Q: What are the starting sequences?

A: The target is the toxin Doc, from Actinomycetes: MHYLTLPQLLNLAERLGAAEVRDYGLLDSALARPQSSVFGQDAYPDVWQKAAALMESLARNHALVDGNKRLSWYATWVFLHLNGHPLDADFDVDEAEAFVLDVCQGALDVPKIAAQLPRFAR

The binder is an antibody Fv, numbered sequentially along each chain: VH: QVQLVESGGGVVQPGRSLRLSCAASGFTFDLADMHWVRQAPGKGLEWVAIISFLGAEKYYADSVKGRFTISRDNSKNTLHLQMNSLRAEDTAIYYCARFAIIILEGQNDDDLFVWGQGTTVTVSS VL: QSVLTQPPSVSEAPRQRVTISCSGSSSNIGFNSVNWYQQFPGKAPKLLIYYNNQRASGVSDRFSGSKSGTSASLAISGLQSEDEAYYYCAAFDSSLYGDVFGGGTKLTVL

Backbone model:
């Protein structure tokens, strides 16, 4: 399992034009969440649940001044790609935007996000 | 072993079109933002266009907006630049370039920011 | 016409030190990291420095970079004749959503 690091996430934010950080601790928290354990057991046991936890935290923690929605989508697919699940080059952009908005608004919890992410995979 | 190889340059008259291609190898193409940068004879480097690794976001310099289209084919590891309505001021060497979005553990620093050798476009009557 | 401002030329004697300045704005150098590229005539640019001060693989420690506010600097110590080239600074610009370059600086080793 390949996890994103803070330098990798900051580099991605820079390339997205979203480099102004409000709270670095919230970025660290989002990056740590996929690796969380509860009483010695993996809190997010599969790659889709790990990706969903990452996406939810980045979308909702407001670590950046601007661009949190965009970062949540791109960082999630970088994580999935590194773990063998590349984004479909022909994904439906309008469906993806609606999905990301639902995540940002808290309309989807981690299990529901995890169920939706494969729809965009190659 | 990272390589970017441009092709498709040539001599054309103003108002004509050319399509440039860039073949990429030795890195994870799907994870790279890809760029076109040009250099007119005796001039400095000028950024032309960027396409995100997801392919949904494309940005252009004002000097080419509306005339040039950047695209990518992640299944073939290729980047393209469609250049329409060419003008004399578009005469340049065109470089394909990458910037790494992610620094993976064990990757060479040389793999982060790579340029091709360039392909020459000449627009003249 | 370049977004980033560099001196058009610098020169210095062998084995001495030279600095090349690069001036930008908050939307580029202020918030984003600076890269430096070396270009010999007829060749493609080559990465020297990334992330303000990190040397690319195989680049001599005679090359160093720094950033302060909206300005960056490339320093070259122990100058050698093979250092004669053009040097470009570059940074991502958040308002243009693209990389911007300096006009380039020609280094002459006297």

Q: Where is the site?

A: It spans a helical stretch of the target from Q8 to L16, the loop after it, a second helical stretch from R70 to L82, and loop residues L87, A89 and F91. All structures and outcomes here come from computation, with nothing measured. The starting antibody, our first baseline, has no reliably predicted placement.

Q: In round one, would heavy-chain T28G+L54R+I103L tighten or loosen the predicted grip?

A: Loosen it. These substitutions touch all three heavy-chain binding loops, but the placement stays uncertain, so contacts offer no explanation.

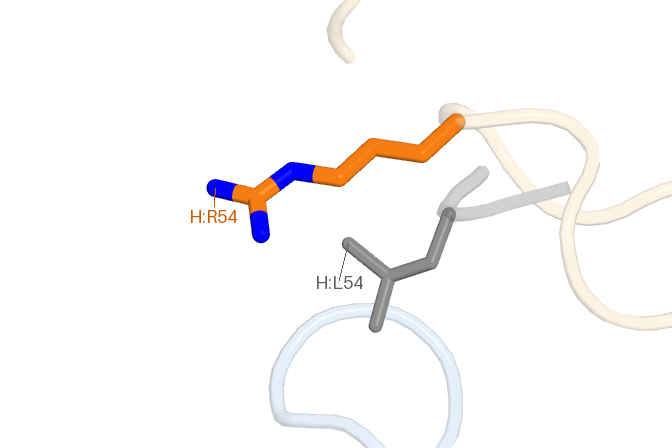
Heavy-chain L54R, old binder overlaid on the new pose, with the old side chain gray and the new orange; target residues, blue in these close-ups, are too distant to appear. Throughout, dashed lines are the polar contacts of just the one model drawn; the description keeps to bonds found in a majority of the models.

Q: After heavy-chain S52T+F53S with light-chain S33V, is the binder predicted to attach better?

A: No, less well. CDR-H2 gains a methyl group and loses an aromatic ring, and CDR-L1 loses a hydroxyl. No dependable pose emerges.

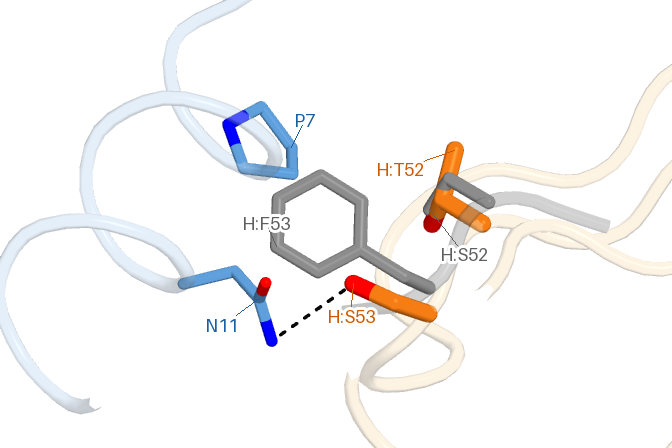
Heavy-chain S52T+F53S near target P7 and N11, old binder overlaid on the new pose.

Q: Is heavy-chain L54V with light-chain Y97F a predicted improvement or regression?

A: A regression. A CDR-H2 side chain shortens and a CDR-L3 ring loses its hydroxyl, with the interface still unresolved.

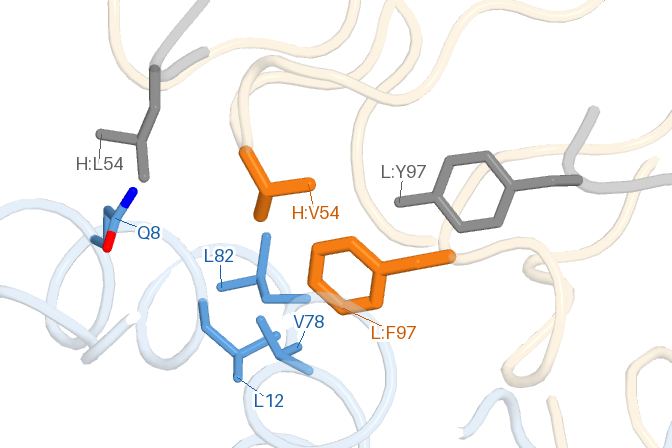
Heavy-chain L54V and light-chain Y97F near target Q8, L12, V78 and L82, old binder overlaid on the new pose.

Q: What is the computed effect on affinity of heavy-chain T28R+D30N+D33S with light-chain D99E?

A: Negative. CDR-H1 becomes more positive and a CDR-L3 acid lengthens, but there are no trustworthy contacts to interpret.

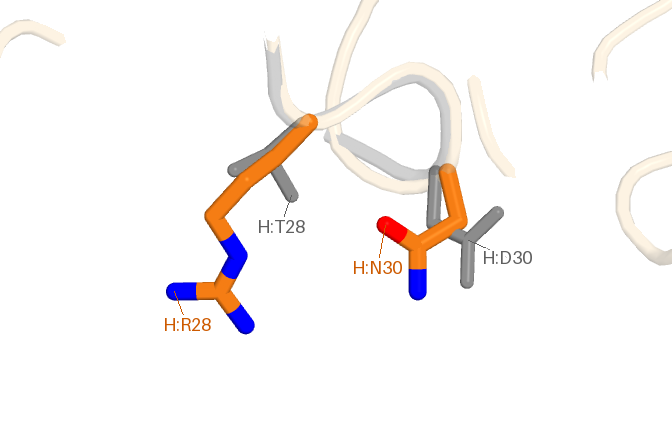
Heavy-chain T28R+D30N, old binder overlaid on the new pose, with no target residue close enough to draw.

Q: Would heavy-chain L104F with light-chain S94G tighten the modelled grip?

A: It loosens it. An added ring in CDR-H3 and a more flexible residue in CDR-L3 leave the docking unsettled.

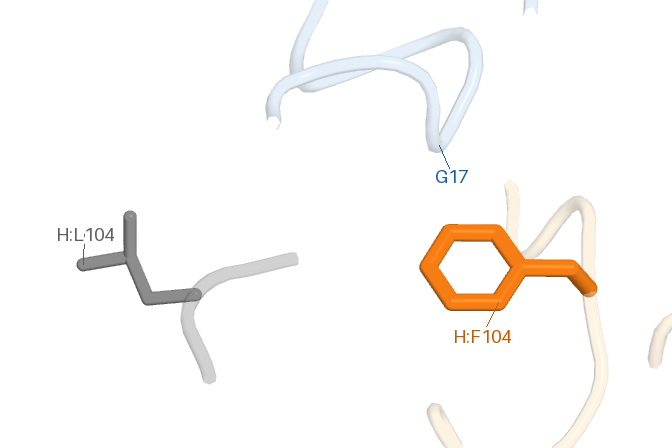
Heavy-chain L104F near target G17, old binder overlaid on the new pose.

Q: With heavy-chain E57P+L104F, is attachment expected to be better?

A: No, worse. The same ring now accompanies a proline replacing a CDR-H2 acid, again without a clear pose. L104F never appears alone, so its own effect is unknown.

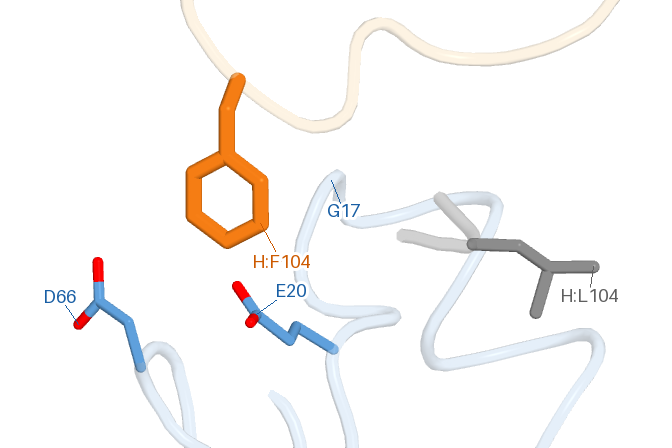
Heavy-chain L104F near target G17, E20 and D66, old binder overlaid on the new pose.

Q: Does heavy-chain S52T with light-chain F92H improve on the baseline's predicted binding?

A: It does, and becomes the baseline. The antibody now has a credible placement. Light-chain H92, in CDR-L3, grazes target E14, R15 and G17, while heavy-chain T52 makes no consistent contact. A polar ring may suit that charged patch better than phenylalanine, though the two substitutions cannot be separated.

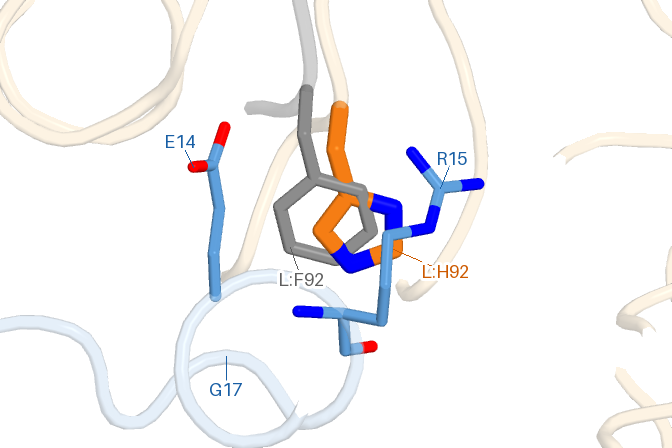
Light-chain F92H beside target E14, R15 and G17.

Q: Is the predicted effect of heavy-chain L31M+I103E positive, negative or null?

A: Negative, and the pose becomes uncertain again. In the baseline, L31 of CDR-H1 rests against target V78, H81 and L82, and I103 of CDR-H3 makes a backbone hydrogen bond with target Q8. Methionine may fit that largely nonpolar patch less well, or the new charge may disturb CDR-H3.

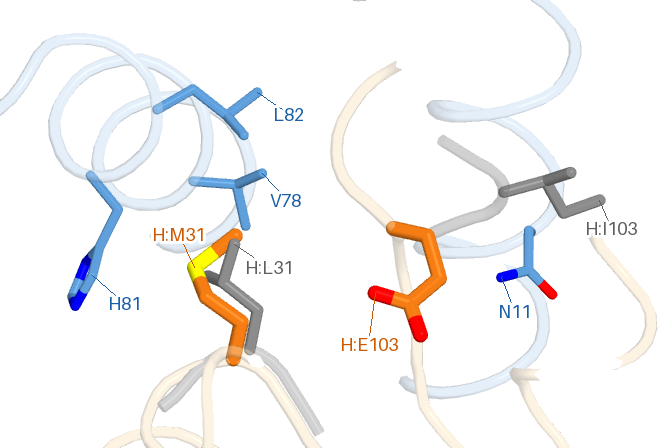
Heavy-chain L31M+I103E with target N11, V78, H81 and L82.

Q: Would heavy-chain D33E with light-chain H92R tighten or loosen the computed grip?

A: Tighten it, so both are kept. The longer acid in CDR-H1 preserves a salt bridge to target R15. Where histidine only brushed the target, light-chain R92 lies against R15 and hydrogen-bonds to its backbone. That brings like charges together, which E33 may help offset. Heavy-chain L54 also gains contact with target W77, while heavy-chain A100 loses a backbone hydrogen bond with target N11.

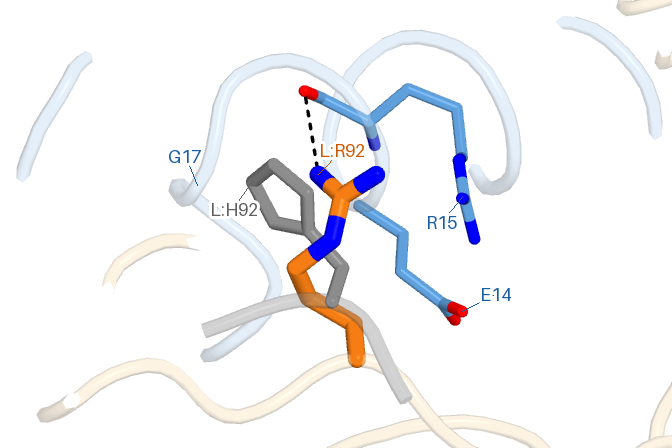
Light-chain H92R beside target E14, R15 and G17.

Q: After heavy-chain A32V+I101V with light-chain F31Y, does the modelled binder attach better?

A: Yes, and all three carry forward. Light-chain Y31, in CDR-L1, keeps the ring's contact with target E20 and adds a hydrogen bond, a plausible source of the gain. Heavy-chain V101 retains isoleucine's backbone hydrogen bond with target N11 and its packing against L12, while position 32 still has no steady contact. Heavy-chain Y59 gains a hydrogen bond to the backbone of target L16.

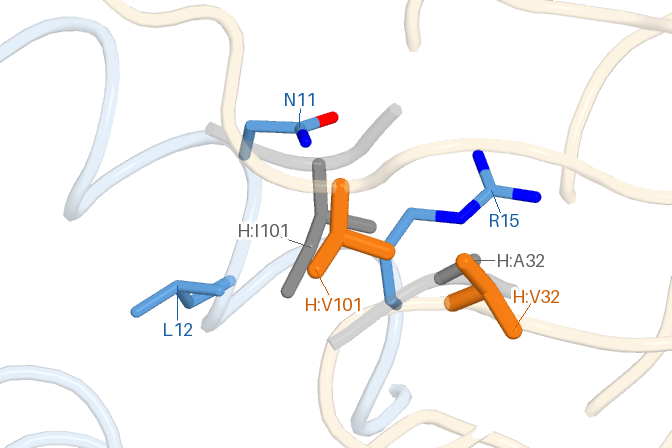
Heavy-chain A32V+I101V with target N11, L12 and R15.

Q: Is heavy-chain F29S+A56I an improvement or a regression in predicted binding?

A: A regression. In CDR-H2, isoleucine extends alanine's contact with target Y74 to F91, and heavy-chain T52 and E57 gain hydrogen bonds to Y74. S29 skims target H81, where phenylalanine had no steady contact. However, heavy-chain F53 loses target R15, L54 loses W77, and Y59 loses its bond to L16. These losses may outweigh the gains.

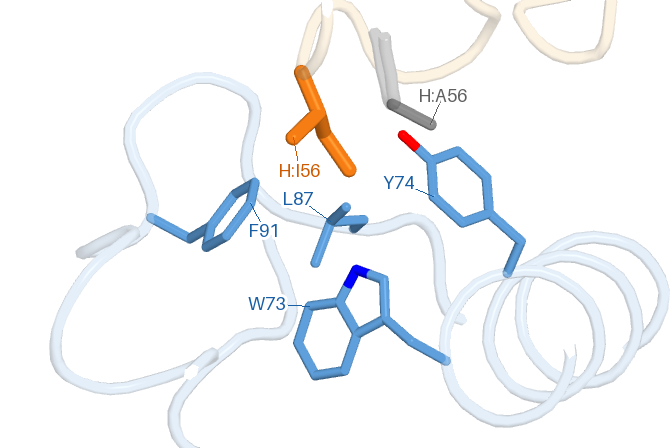
Heavy-chain A56I among target W73, Y74, L87 and F91, old binder overlaid on the new pose.

Q: How does heavy-chain A56K with light-chain N32S affect computed affinity?

A: Very negatively. Lysine gives up target Y74, reaching F91 and hydrogen-bonding to the backbone of A89. Light-chain S32 touches target E14 as asparagine did. Heavy-chain F53 loses target R15 and L16, and L54 trades W77 for L87. A long, charged side chain may sit poorly by this aromatic patch, though the serine could also contribute.

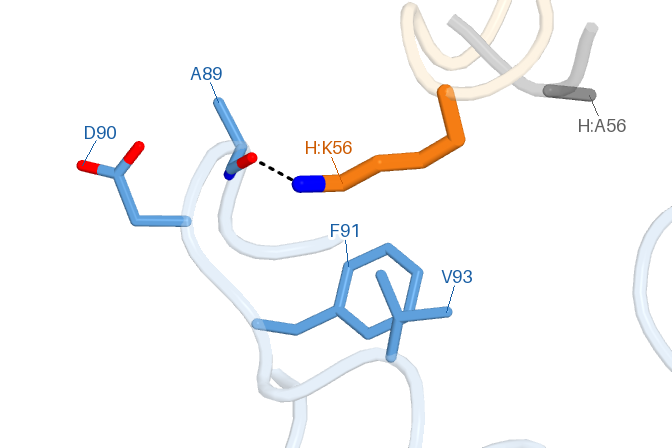
Heavy-chain A56K near target A89, D90, F91 and V93, old binder overlaid on the new pose.

Q: Would heavy-chain A56M+I102L with light-chain R92H tighten or loosen the predicted grip?

A: Loosen it greatly. Methionine spreads from target Y74 to W73 and F91, but L102 in CDR-H3 loses isoleucine's contact with target L82, as does heavy-chain L31. Light-chain H92 still touches target R15 but lacks arginine's hydrogen bond, and heavy-chain F53 again loses R15. Weakening both the L82 and R15 regions may explain the drop.

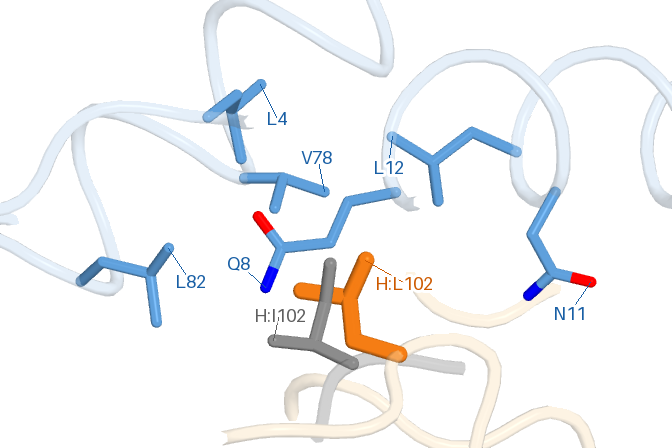
Heavy-chain I102L among target L4, Q8, N11, L12, V78 and L82.

Q: After heavy-chain F29S+F53L+A56I with light-chain A56P, is better attachment predicted?

A: Yes, and this becomes the baseline. Heavy-chain I56 covers target W73, Y74, L87 and F91, where alanine reached only Y74. L53 keeps Y74 and V78 but gives up phenylalanine's contacts with L12, R15 and L16. Heavy-chain T52 gains a hydrogen bond to Y74, while heavy-chain D30 loses a salt bridge to target R122. Neither heavy-chain S29 nor light-chain P56, in CDR-L2, touches the target consistently.

F29S+A56I alone fared worse on the same baseline, so the difference lies with F53L, the proline, or both. The smaller leucine may let CDR-H2 settle with isoleucine against the aromatic patch.

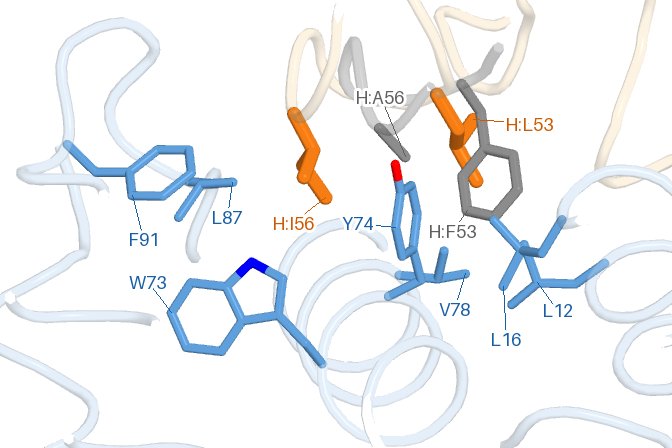
Heavy-chain F53L+A56I with target L12, L16, W73, Y74, V78, L87 and F91.

Q: Is heavy-chain L54Y+I56L a predicted improvement or regression?

A: A regression. L54 lay against target W77, V78 and H81. Tyrosine hydrogen-bonds to H81 and the W77 backbone and reaches L87, but no longer packs against W77 or V78. L56 loses target W73, and neighbouring heavy-chain L53 loses V78. The new hydrogen bonds apparently fail to repay the lost nonpolar fit.

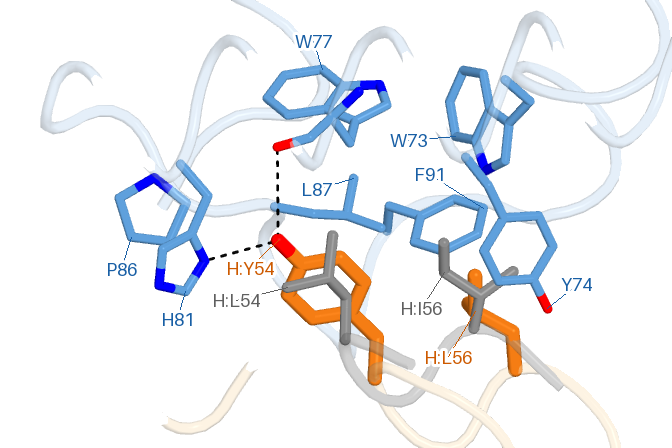
Heavy-chain L54Y+I56L with target W73, Y74, W77, H81, P86, L87 and F91.

Q: Which design is best overall?

A: The one from round fourteen, with a confidently modelled interface and far better predicted binding than the start. It carries heavy-chain F29S+A32V+D33E+S52T+F53L+A56I+I101V and light-chain F31Y+A56P+F92R.

Its sequence is: VH: QVQLVESGGGVVQPGRSLRLSCAASGFTSDLVEMHWVRQAPGKGLEWVAIITLLGIEKYYADSVKGRFTISRDNSKNTLHLQMNSLRAEDTAIYYCARFAVIILEGQNDDDLFVWGQGTTVTVSS VL: QSVLTQPPSVSEAPRQRVTISCSGSSSNIGYNSVNWYQQFPGKAPKLLIYYNNQRPSGVSDRFSGSKSGTSASLAISGLQSEDEAYYYCAARDSSLYGDVFGGGTKLTVL

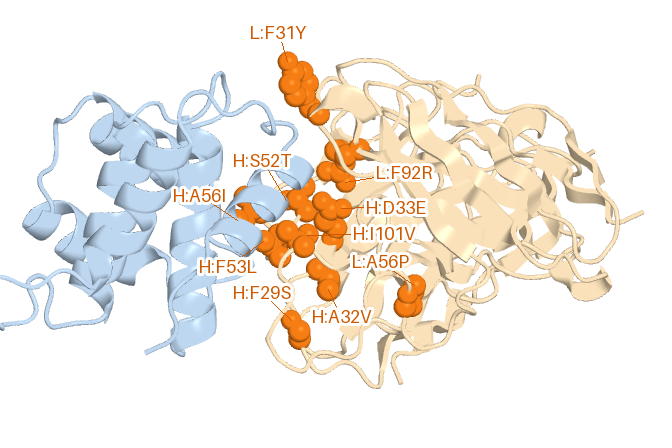
The final complex, target pale blue and binder pale orange, with side chains that differ from the start as orange spheres.

Q: What does this target want from a binder?

A: The predictions favor aliphatic side chains on its nonpolar face: heavy-chain L53, L54 and I56 across target W73, Y74, W77, V78, L87 and F91, with heavy-chain L31 at H81 and L82. Heavy-chain T52 and E57 hydrogen-bond to Y74, and E57 pairs with target R70. In CDR-H3, V101, I102 and I103 combine packing with backbone hydrogen bonds along target Q8, N11 and L12.

On the polar side, they favor acids at heavy-chain 33 and light-chain 99 around target R15, with light-chain R92 bonding to its backbone. Light-chain Y31, S33 and Y51 supply hydrogen bonds to target E20, E14 and N11, respectively.

They disfavor the combinations that put tyrosine at heavy-chain 54 or a charge at heavy-chain 56 or 103, or that enlarge heavy-chain 56 while F53 remains. Since every round changes several residues, these are leads rather than isolated effects.